Substitutions in an antibody Fv against a bacterial anti-sigma factor antagonist

The starting design is an antibody Fv: VH: EVQLVQSGAEVKKPGSSVKVSCKASGGTFRDYGISWVRQAPGQGLEWMGVILPDYDRTNYAQKFQGRVTITADESTSTAYMELSSLRSEDTAVYYCARDDLVHFQLDSWGQGTLVTVSS VL: NFMLTQPHSVSESPGKTVTISCTRSSGPLRYSSVQWYQQRPGSAPTTVIYEHTKRFSGVPDRFSGSIDSSSNSASLTISGLKTEDEADYYCQSAELVQMILVFGGGTKLTVL

It sits against a mostly helical face of a bacterial anti-sigma factor antagonist: MSVKANVRNDEETIEIEVSGRFDFNVHREFREAYENIDQKIEHPKYIINLGGTDYMDSSALGMLLLLREYAGGNGANIAITKCREEIKEILNISNFHLLFNVESVTH

A model of the two together, with the target as the first chain:
């Protein structure tokens, strides 16, 4: 599985992990990860963990935007975590830091 | 194969409104949006707005904000575009097109609806 | 917001190759998918290229798309030109954060 979703121990956060390539080949898996997760949280925080992601393209940016619309648009609370520098640069250049809390791998 | 069939041509007076329909068959609205694009005679393509029916969300080009309303009826798989306060410059062919929402690609187009605004 | 600039017209003889450019005015072009549409007179547009370089179903391999990050541009290349290729060609991309679609001004291709 290149996409994996879990409810965090705080019962307020849904974490979605993407491993390998974050491109259109995983779009259905990614969408199902947030639409079909068994959870009761009314206003979840989302963490998109890209620590295992080594490639990201324009389709992945579109998939993140669809998640944001699902999660409430302007009211969505989404962090993108553990980005390698190459991934963080793509997100910053595309101005996704304006819509998402973008952080990178510290080590 | 998705097919988009639009309502027929209309002739309107300045100041009135027009509502164009776009019925989708052979697919679902769930994973797609419906965009509206117009083309004045001899001119290029101009995006007007999109509806994302699964999320009940719309977004409009700034030029049309306040004059355009895009809606959808999922039970009939039909999208609608209404343009109000018509002027002669609104004379154009109006297209609906299926938006894949990930690439923002318009992968299937309706046949177009000519709207003529004349006094 | 940004604009996509295309040449107004291009012409070339049958059997030759033509390239139509599409330059984005601000922000990087490569991180927002570029599509190319063909529109013959009296018809709705049809997709030729999507996702920068991918041919839409049924499109001959003599149509190709490319991008050049240094010039912030996309190109549609048509080799082995045929008279049926005479049409208007539009590039299209999106402003991702605003979810706004942007078309180029269009290029009229004349074959001979």
């Amino acid at each position: 599985m290149s996409v994996k979703a879990n409810v965090r121990n705080d019962e307020e956060t849904i974490e979605i992990e993407v491993s390998g390539r974050f491109d259109f080949n995983v779009h259905r898996e990614f969408r199902e990860a947030y639409e079909n997760i068994d959870q009761k949280i009314e206003h979840p925080k989302y963490i998109i963990n890209l620590g295992g992601t080594d490639y990201m393209d324009s389709s992945a940016l579109g998939m993140l935007l669809l998640l944001r619309e699902y999660a409430g648009g302007n009211g969505a609370n989404i962090a993108i975590t553990k980005c390698r520098e190459e991934i963080k640069e793509i997100l910053n250049i595309s101005n996704f830091h304006l819509l998402f809390n973008v952080e990178s791998v510290t080590h | 194969e998705v097919q988009l069939v639009q309502s027929g041509a209309e002739v309107k007076k300045p100041g009135s409104s027009v509502k164009v329909s776009c019925k989708a068959s052979g697919g679902t609205f769930r994973d797609y949006g419906i965009s509206w694009v117009r083309q004045a005679p001899g001119q290029g393509l101009e995006w007007m707005g999109v509806i994302l029916p699964d999320y009940d969300r719309t977004n409009y080009a700034q030029k049309f904000q306040g004059r355009v309303t895009i809606t959808a009826d999922e039970s009939t798989s039909t999208a609608y575009m209404e343009l109000s306060s018509l002027r002669s410059e609104d004379t154009a062919v109006y297209y609906c097109a299926r938006d894949d929402l990930v690439h923002f690609q318009l992968d299937s187009w309706g046949q177009g609806t000519l709207v003529t605004v004349s006094s | 917001n940004f604009m996509l600039t295309q040449p107004h017209s291009v012409s070339e003889s049958p059997g030759k190759t033509v390239t139509i450019s599409c330059t984005r005015s601000s922000g990087p072009l490569r991180y927002s998918s570029v599509q190319w549409y063909q529109q013959r007179p009296g018809s709705a547009p049809t997709t030729v290229i999507y996702e920068h370089t991918k041919r839409f179903s049924g499109v001959p391999d003599r149509f190709s798309g490319s991008i050049d990050s240094s010039s912030n541009s996309a190109s549609l290349t048509i080799s082995g030109l045929k008279t049926e290729d005479e049409a208007d060609y539009y590039c299209q991309s999106a402003e991702l954060v605003q979810m706004i679609l942007v078309f180029g001004g269009g290029t009229k291709l004349t074959v001979l």

All structures and binding changes here are computed, not measured. Binder residues carry H: (heavy) or L: (light), target residues have no prefix, and numbering is sequential along each chain.

CDR-H3 covers a hydrophobic patch formed by Phe24, Met63, Leu65 and Leu66. Beside it, CDR-H1 and CDR-H2 make salt bridges to Arg31, and H:Arg57 pairs with Glu69. The light chain meets Ser58 and a second patch around Ile93 and Phe96. This is the first working design, and a candidate's substitutions carry forward only if it is predicted to bind better.

H:Y55H + H:F104L changes two aromatics. In CDR-H2, H:Tyr55 hydrogen-bonds to Arg31 and lies against Leu66, Glu69 and Tyr70; in CDR-H3, H:Phe104 rests on Leu65. Predicted binding verdict: greatly worsened. No reliable pose emerges, so lost hydrophobic coverage is only a possible cause.

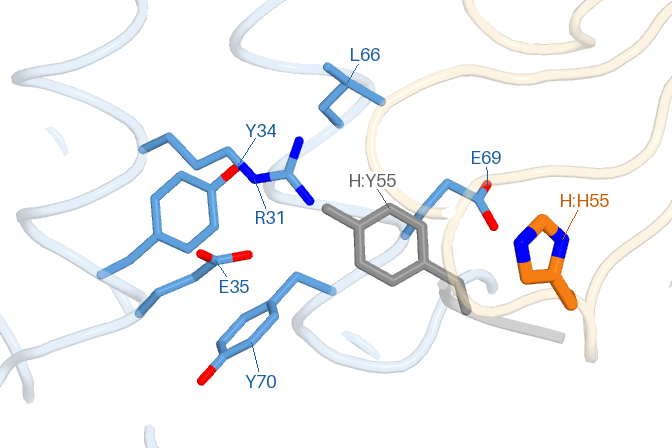
H:Y55H overlaid on the earlier pose near Arg31, Leu66, Glu69 and Tyr70, with the old side chain gray, the new one orange and target residues blue. Here and below, any dashes link polar atoms that lie close in one sampled model; some don't hold up in repeat predictions, and the text doesn't count them.

H:L101V + H:V102N + L:L96V alters both CDR3 loops. H:Leu101 touches Leu66, H:Val102 sits among Phe24, Ser59 and Met63, and L:Leu96 meets Leu61, Leu65 and Phe96. The candidate is predicted to bind much less strongly than the working design. Its placement is uncertain, but shorter side chains and a polar amide probably suit these greasy surfaces poorly.

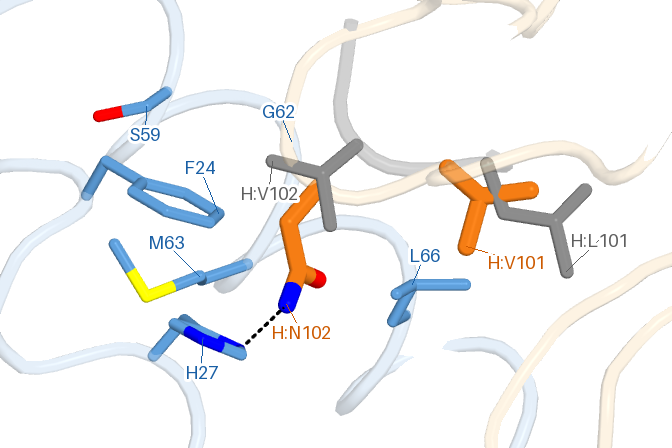
H:V102N and H:L101V beside Phe24, Met63 and Leu66.

H:L101Y + H:F104Y puts tyrosines at the positions contacting Leu66 and Leu65. Computed effect on target engagement: sharply reduced. There is no dependable pose to inspect; extra bulk or buried hydroxyls may be hard to accommodate against this helix.

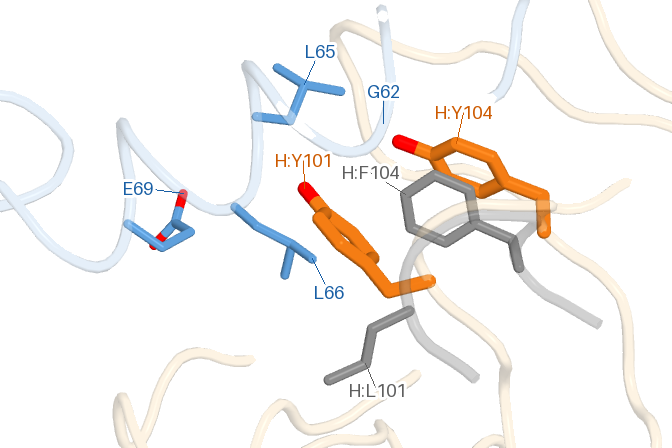
H:L101Y and H:F104Y near Gly62, Leu65 and Leu66.

H:H103W + H:F104M + L:V97H replaces the histidine on Phe24, the phenylalanine on Leu65 and the CDR-L3 valine on Asn95 and Leu99. Binding outlook: likely neutral. H:Trp103 adds Ser59 and L:His97 adds Phe96, but H:Met104 only grazes Leu65. H:Tyr55 loses its hydrogen bond and L:Met99 leaves Glu69, so gains and losses may cancel.

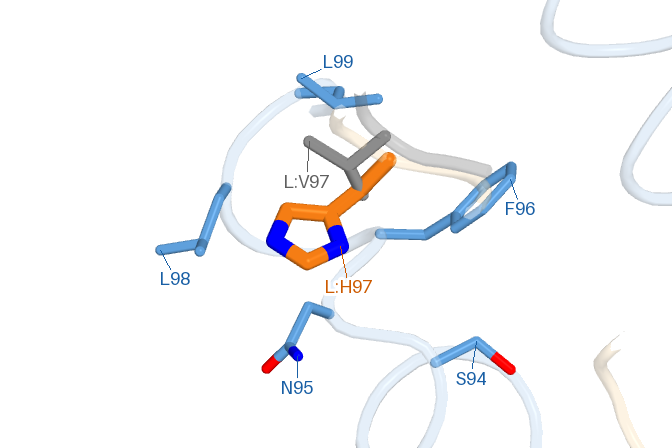
L:V97H beside Asn95, Phe96 and Leu99.

L:P28L + L:S33Q + L:L96V changes the CDR-L1 proline on Ile93, the serine hydrogen-bonded to Ser58, and the leucine between Leu61, Leu65 and Phe96. Applied to this binder, the set is predicted to be highly detrimental. The complex cannot be placed reliably. Glutamine may be too long for the serine's site, and valine too short for the leucine's.

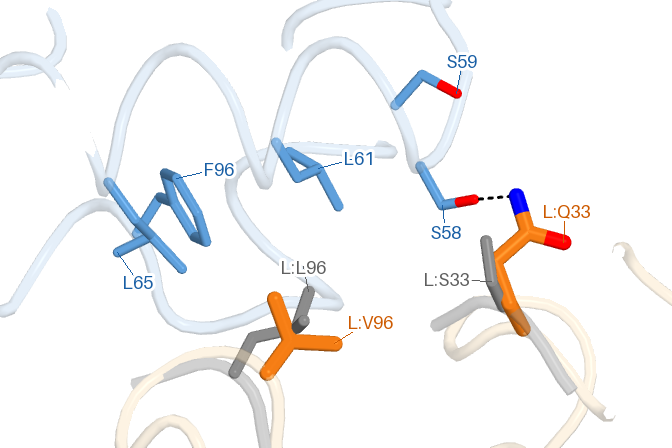
L:L96V and L:S33Q near Ser58, Leu61, Leu65 and Phe96.

H:D54E + H:Y55F + L:L29I lengthens an acid paired with Arg31 and close to Glu35, removes the hydroxyl bonded to Arg31, and changes a CDR-L1 leucine with no stable target contact. Predicted binding verdict: improved, and this becomes the working design. H:Glu54 keeps both charged neighbours, H:Phe55 keeps the ring packing, and L:Ile29 stays off the target. The hydroxyl appears dispensable, though the contacts do not explain the gain.

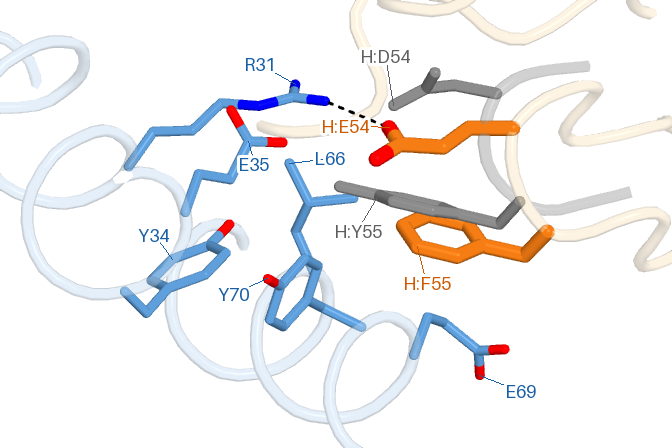
H:Y55F and H:D54E near Arg31, Glu35, Leu66 and Tyr70.

L:S32D + L:S33P replaces adjacent CDR-L1 serines, the first brushing Ser58 and the second hydrogen-bonding to it. The candidate is expected to bind less strongly than the working design. L:Asp32 finds no lasting partner, and L:Pro33 touches Ser58 without the bond. L:Glu51 now bonds to Ser58 and L:Val97 takes over Phe96 from L:Leu96, apparently without making up the loss.

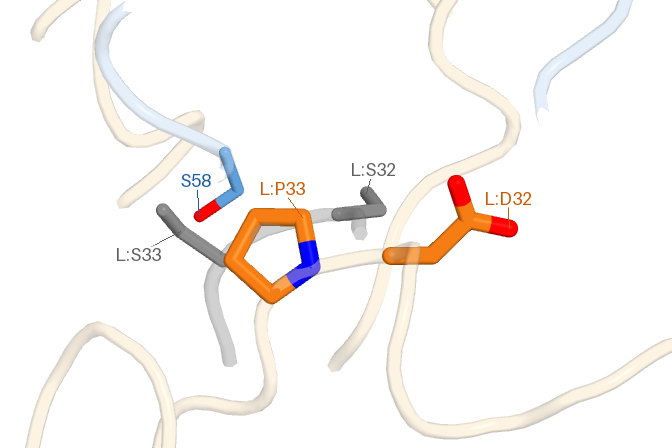
L:S33P and L:S32D beside Ser58.

H:D31E + H:E54I + L:Y31W changes both acids paired with Arg31, along with the CDR-L1 tyrosine currently against Leu61 and Ile90. Computed effect on target engagement: greatly reduced. With no trustworthy pose, disturbed charge pairing and an oversized indole both remain possible causes.

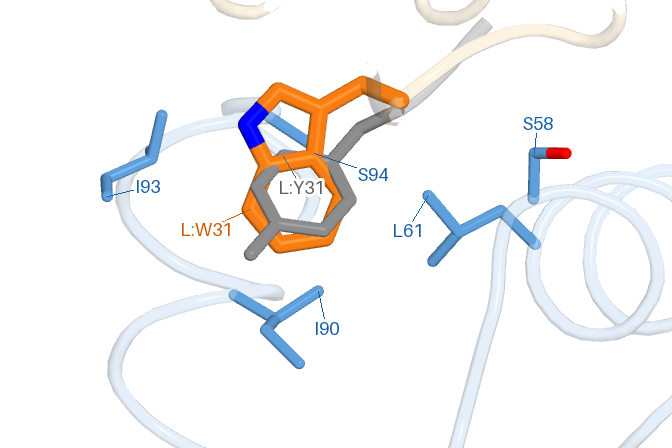
L:Y31W near Leu61, Ile90 and Ile93.

L:S33Y + L:E51R replaces the serine bonded to Ser58 and a CDR-L2 glutamate that bonds to Ser59 but lies near acidic Asp57. Binding outlook: likely strongly negative. No clear pose results. Arginine could in principle complement Asp57, but two larger side chains may overcrowd this polar spot.

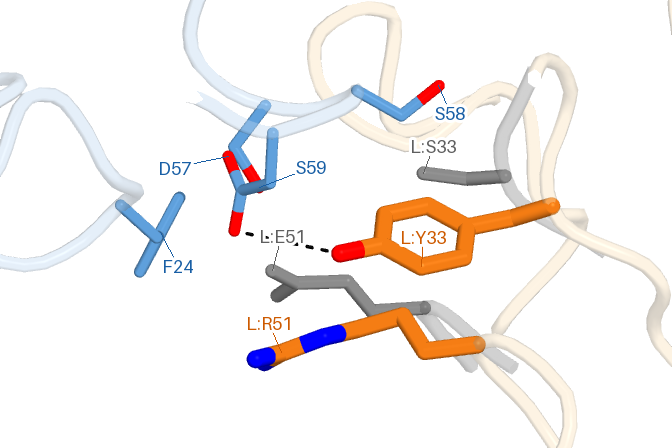
L:S33Y and L:E51R near Asp57, Ser58 and Ser59.

H:V102S + L:S32Q changes the valine among Phe24, Ser59 and Met63 and the serine skimming Ser58. The pair is predicted to be very detrimental to binding. H:Ser102 trades its packing for a hydrogen bond to His27, while L:Gln32 just reaches Ser94. A polar bond seems a poor replacement for filling this hydrophobic site.

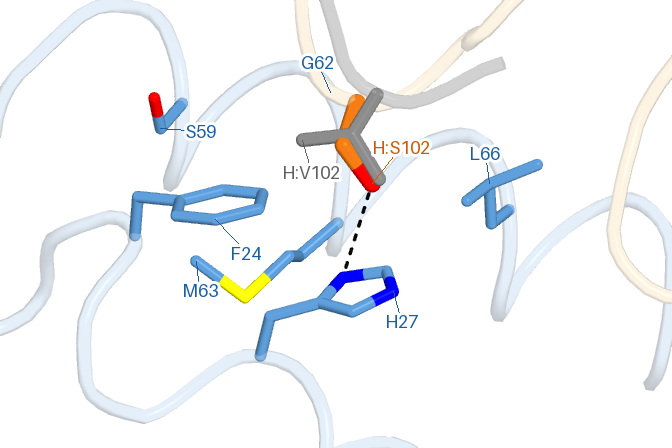
H:V102S among Phe24, His27, Ser59 and Met63.

H:F29S + H:H103L replaces a CDR-H1 phenylalanine without lasting target contact and the histidine on Phe24. Predicted binding verdict: improved, and both substitutions join the working design. H:Leu103 stays on Phe24 and H:Ser29 remains off the target. H:Val102 gains His27 and L:Val97 gains Phe96, while H:Glu54 leaves Arg31 and Glu35, and H:Arg30 nears Arg31. Leucine may suit the nonpolar ring better, but its contribution is not isolated.

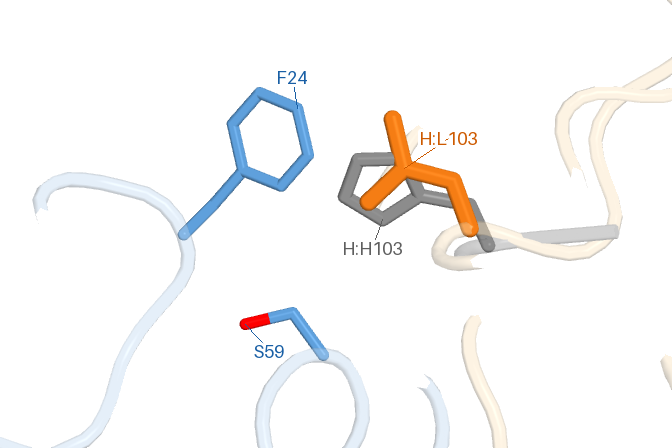
H:H103L beside Phe24 and Ser59.

H:F55Y + L:Y31F restores a hydroxyl to the ring on Leu66, Glu69 and Tyr70 and removes one from the ring on Ile90 and Ile93. The candidate is modelled to bind about as strongly as the working design. Both rings keep their partners, suggesting that packing matters more than either hydroxyl.

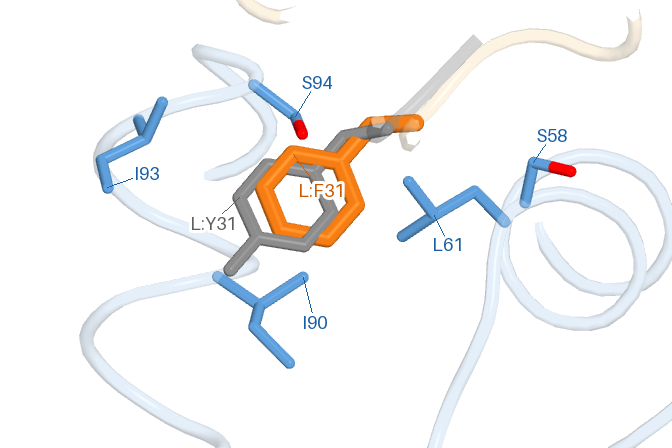
L:Y31F near Ile90 and Ile93.

H:D31Q + H:F104H changes the aspartate salt-bridged to Arg31 and the phenylalanine on Leu65. Computed effect on target engagement: little change. H:Gln31 hydrogen-bonds to His27 and Arg31 and touches Leu66, whereas H:His104 has no stable contact. The glutamine's new interactions may offset what is lost.

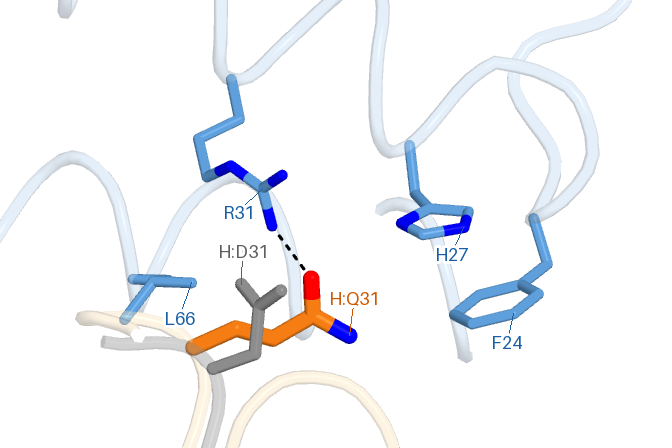
H:D31Q near His27, Arg31 and Leu66.

H:F55N + H:L101K + H:L103M replaces the ring on Leu66, Glu69 and Tyr70 and the leucines on Leu66 and Phe24. Binding outlook: likely very negative. H:Asn55 hardly reaches Glu69, H:Lys101 still meets Leu66, and H:Met103 touches Phe24 and Ser59. Losing the ring and placing a charge by a hydrophobic surface are both plausible costs.

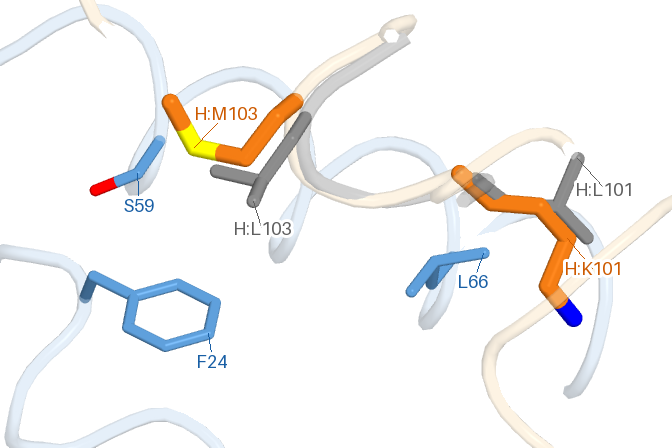
H:L103M and H:L101K beside Phe24, Ser59 and Leu66.

H:E54G + H:L103Y + L:Y31F changes a glutamate now clear of the target, the leucine on Phe24 and the tyrosine on Ile90 and Ile93. Applied together, these are predicted to be severely detrimental. H:Tyr103 meets Phe24 and Ser59 and L:Phe31 keeps its partners, but H:Phe55 loses Leu66 and Glu69. Glycine may loosen the loop that presents that ring.

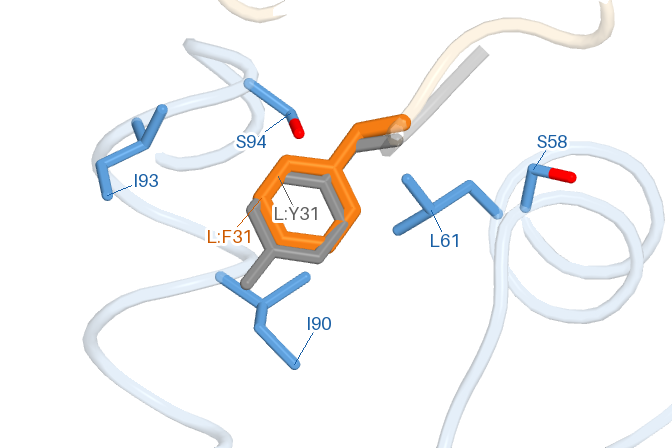
L:Y31F with Leu61, Ile90, Ile93 and Ser94.

L:Y31H + L:L96V + L:M99L alters the tyrosine on Ile90 and Ile93, the leucine on Leu61 and Phe96, and a methionine grazing Glu69. Predicted binding verdict: worsened. L:His31 hydrogen-bonds to the Ile93 backbone and Ser94, L:Val96 retains only Phe96, and L:Leu99 makes no lasting contact. The bond from L:Ser33 to Ser58 and the H:Phe55 contact with Leu66 also go. The new polar bonds apparently cannot repay these losses.

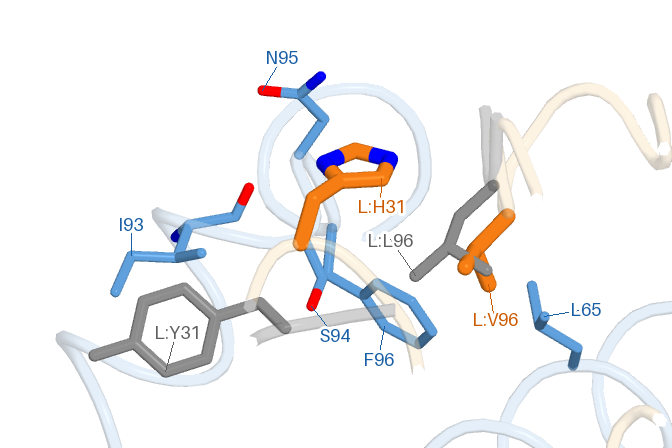
L:Y31H and L:L96V near Ile93, Ser94 and Phe96, with the earlier binder overlaid on the new pose.

L:R30N + L:V97Y replaces an arginine brushing Ser58 and the valine on Asn95, Phe96 and Leu99. The candidate is predicted to bind about as strongly as the working design. L:Asn30 is off the target, and L:Tyr97 extends the valine's contacts to Leu98. This site seems to have room for a ring without clearly rewarding it.

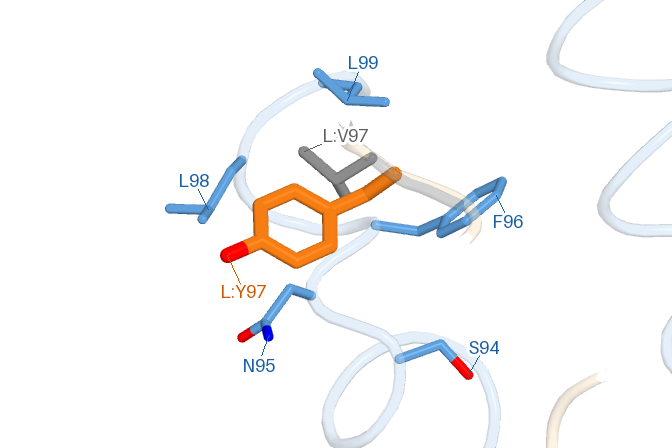
L:V97Y beside Asn95, Phe96, Leu98 and Leu99.

H:R30I + H:D99E replaces a CDR-H1 arginine that pairs with Glu35 but presses against positively charged Arg31, and a CDR-H3 aspartate with no stable target contact. Computed effect on target engagement: improved, so both carry forward. H:Ile30 still lies against Arg31 and H:Glu99 stays off the target. H:Val102 exchanges His27 for Gly62, L:Met99 regains Glu69, and L:Val97 loses Phe96. Relief of repulsion may outweigh the lost salt bridge, though H:Glu99 could also act through loop shape.

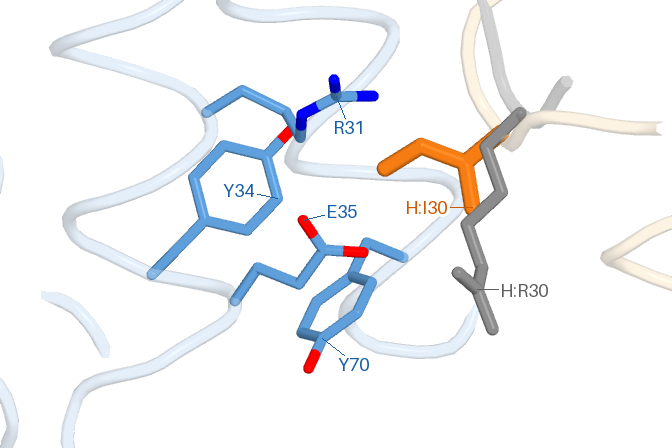
H:R30I near Arg31, Tyr34, Glu35 and Tyr70.

The best design overall carries H:F29S + H:R30I + H:D54E + H:Y55F + H:D99E + H:H103L + L:L29I. Its interface is modelled with confidence, and it is predicted to bind far better than the start: VH: EVQLVQSGAEVKKPGSSVKVSCKASGGTSIDYGISWVRQAPGQGLEWMGVILPEFDRTNYAQKFQGRVTITADESTSTAYMELSSLRSEDTAVYYCAREDLVLFQLDSWGQGTLVTVSS VL: NFMLTQPHSVSESPGKTVTISCTRSSGPIRYSSVQWYQQRPGSAPTTVIYEHTKRFSGVPDRFSGSIDSSSNSASLTISGLKTEDEADYYCQSAELVQMILVFGGGTKLTVL

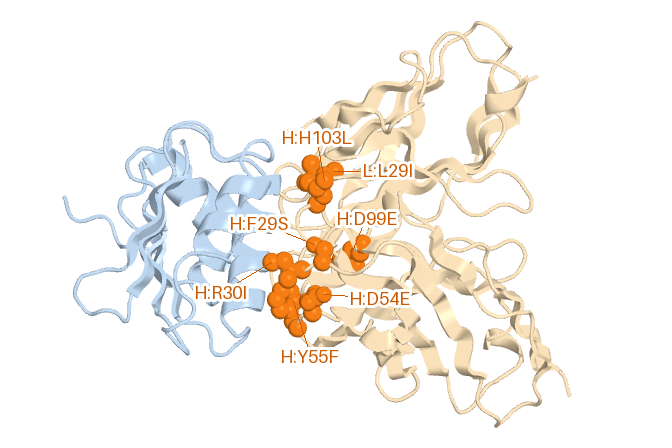
The final complex, with the target pale blue, the binder pale orange and side chains that differ from the start as orange spheres.

The predictions favor a closely fitted hydrophobic centre, although substitutions always come in groups, so each positional preference is an inference. That centre has H:Leu101 on Leu66, compact H:Val102 between Phe24 and Met63, H:Leu103 on Phe24, and L:Leu96 spanning Leu61, Leu65 and Phe96. It is flanked by phenylalanine or tyrosine at H:55, against Leu66, Glu69 and Tyr70, and at L:31, against Ile90 and Ile93.

Around this, they favor a small hydrogen-bonding serine at L:33 for Ser58, an acid or amide at H:31 for Arg31, and an uncharged side chain at H:30. The H:Arg57 salt bridge to Glu69 is retained but untested, while H:104 and L:97 tolerate some variety. The predictions argue against polar residues at H:102, resizing or charging H:101, shortening L:96, bulk or proline at L:33, and giving up the six-membered ring at H:55.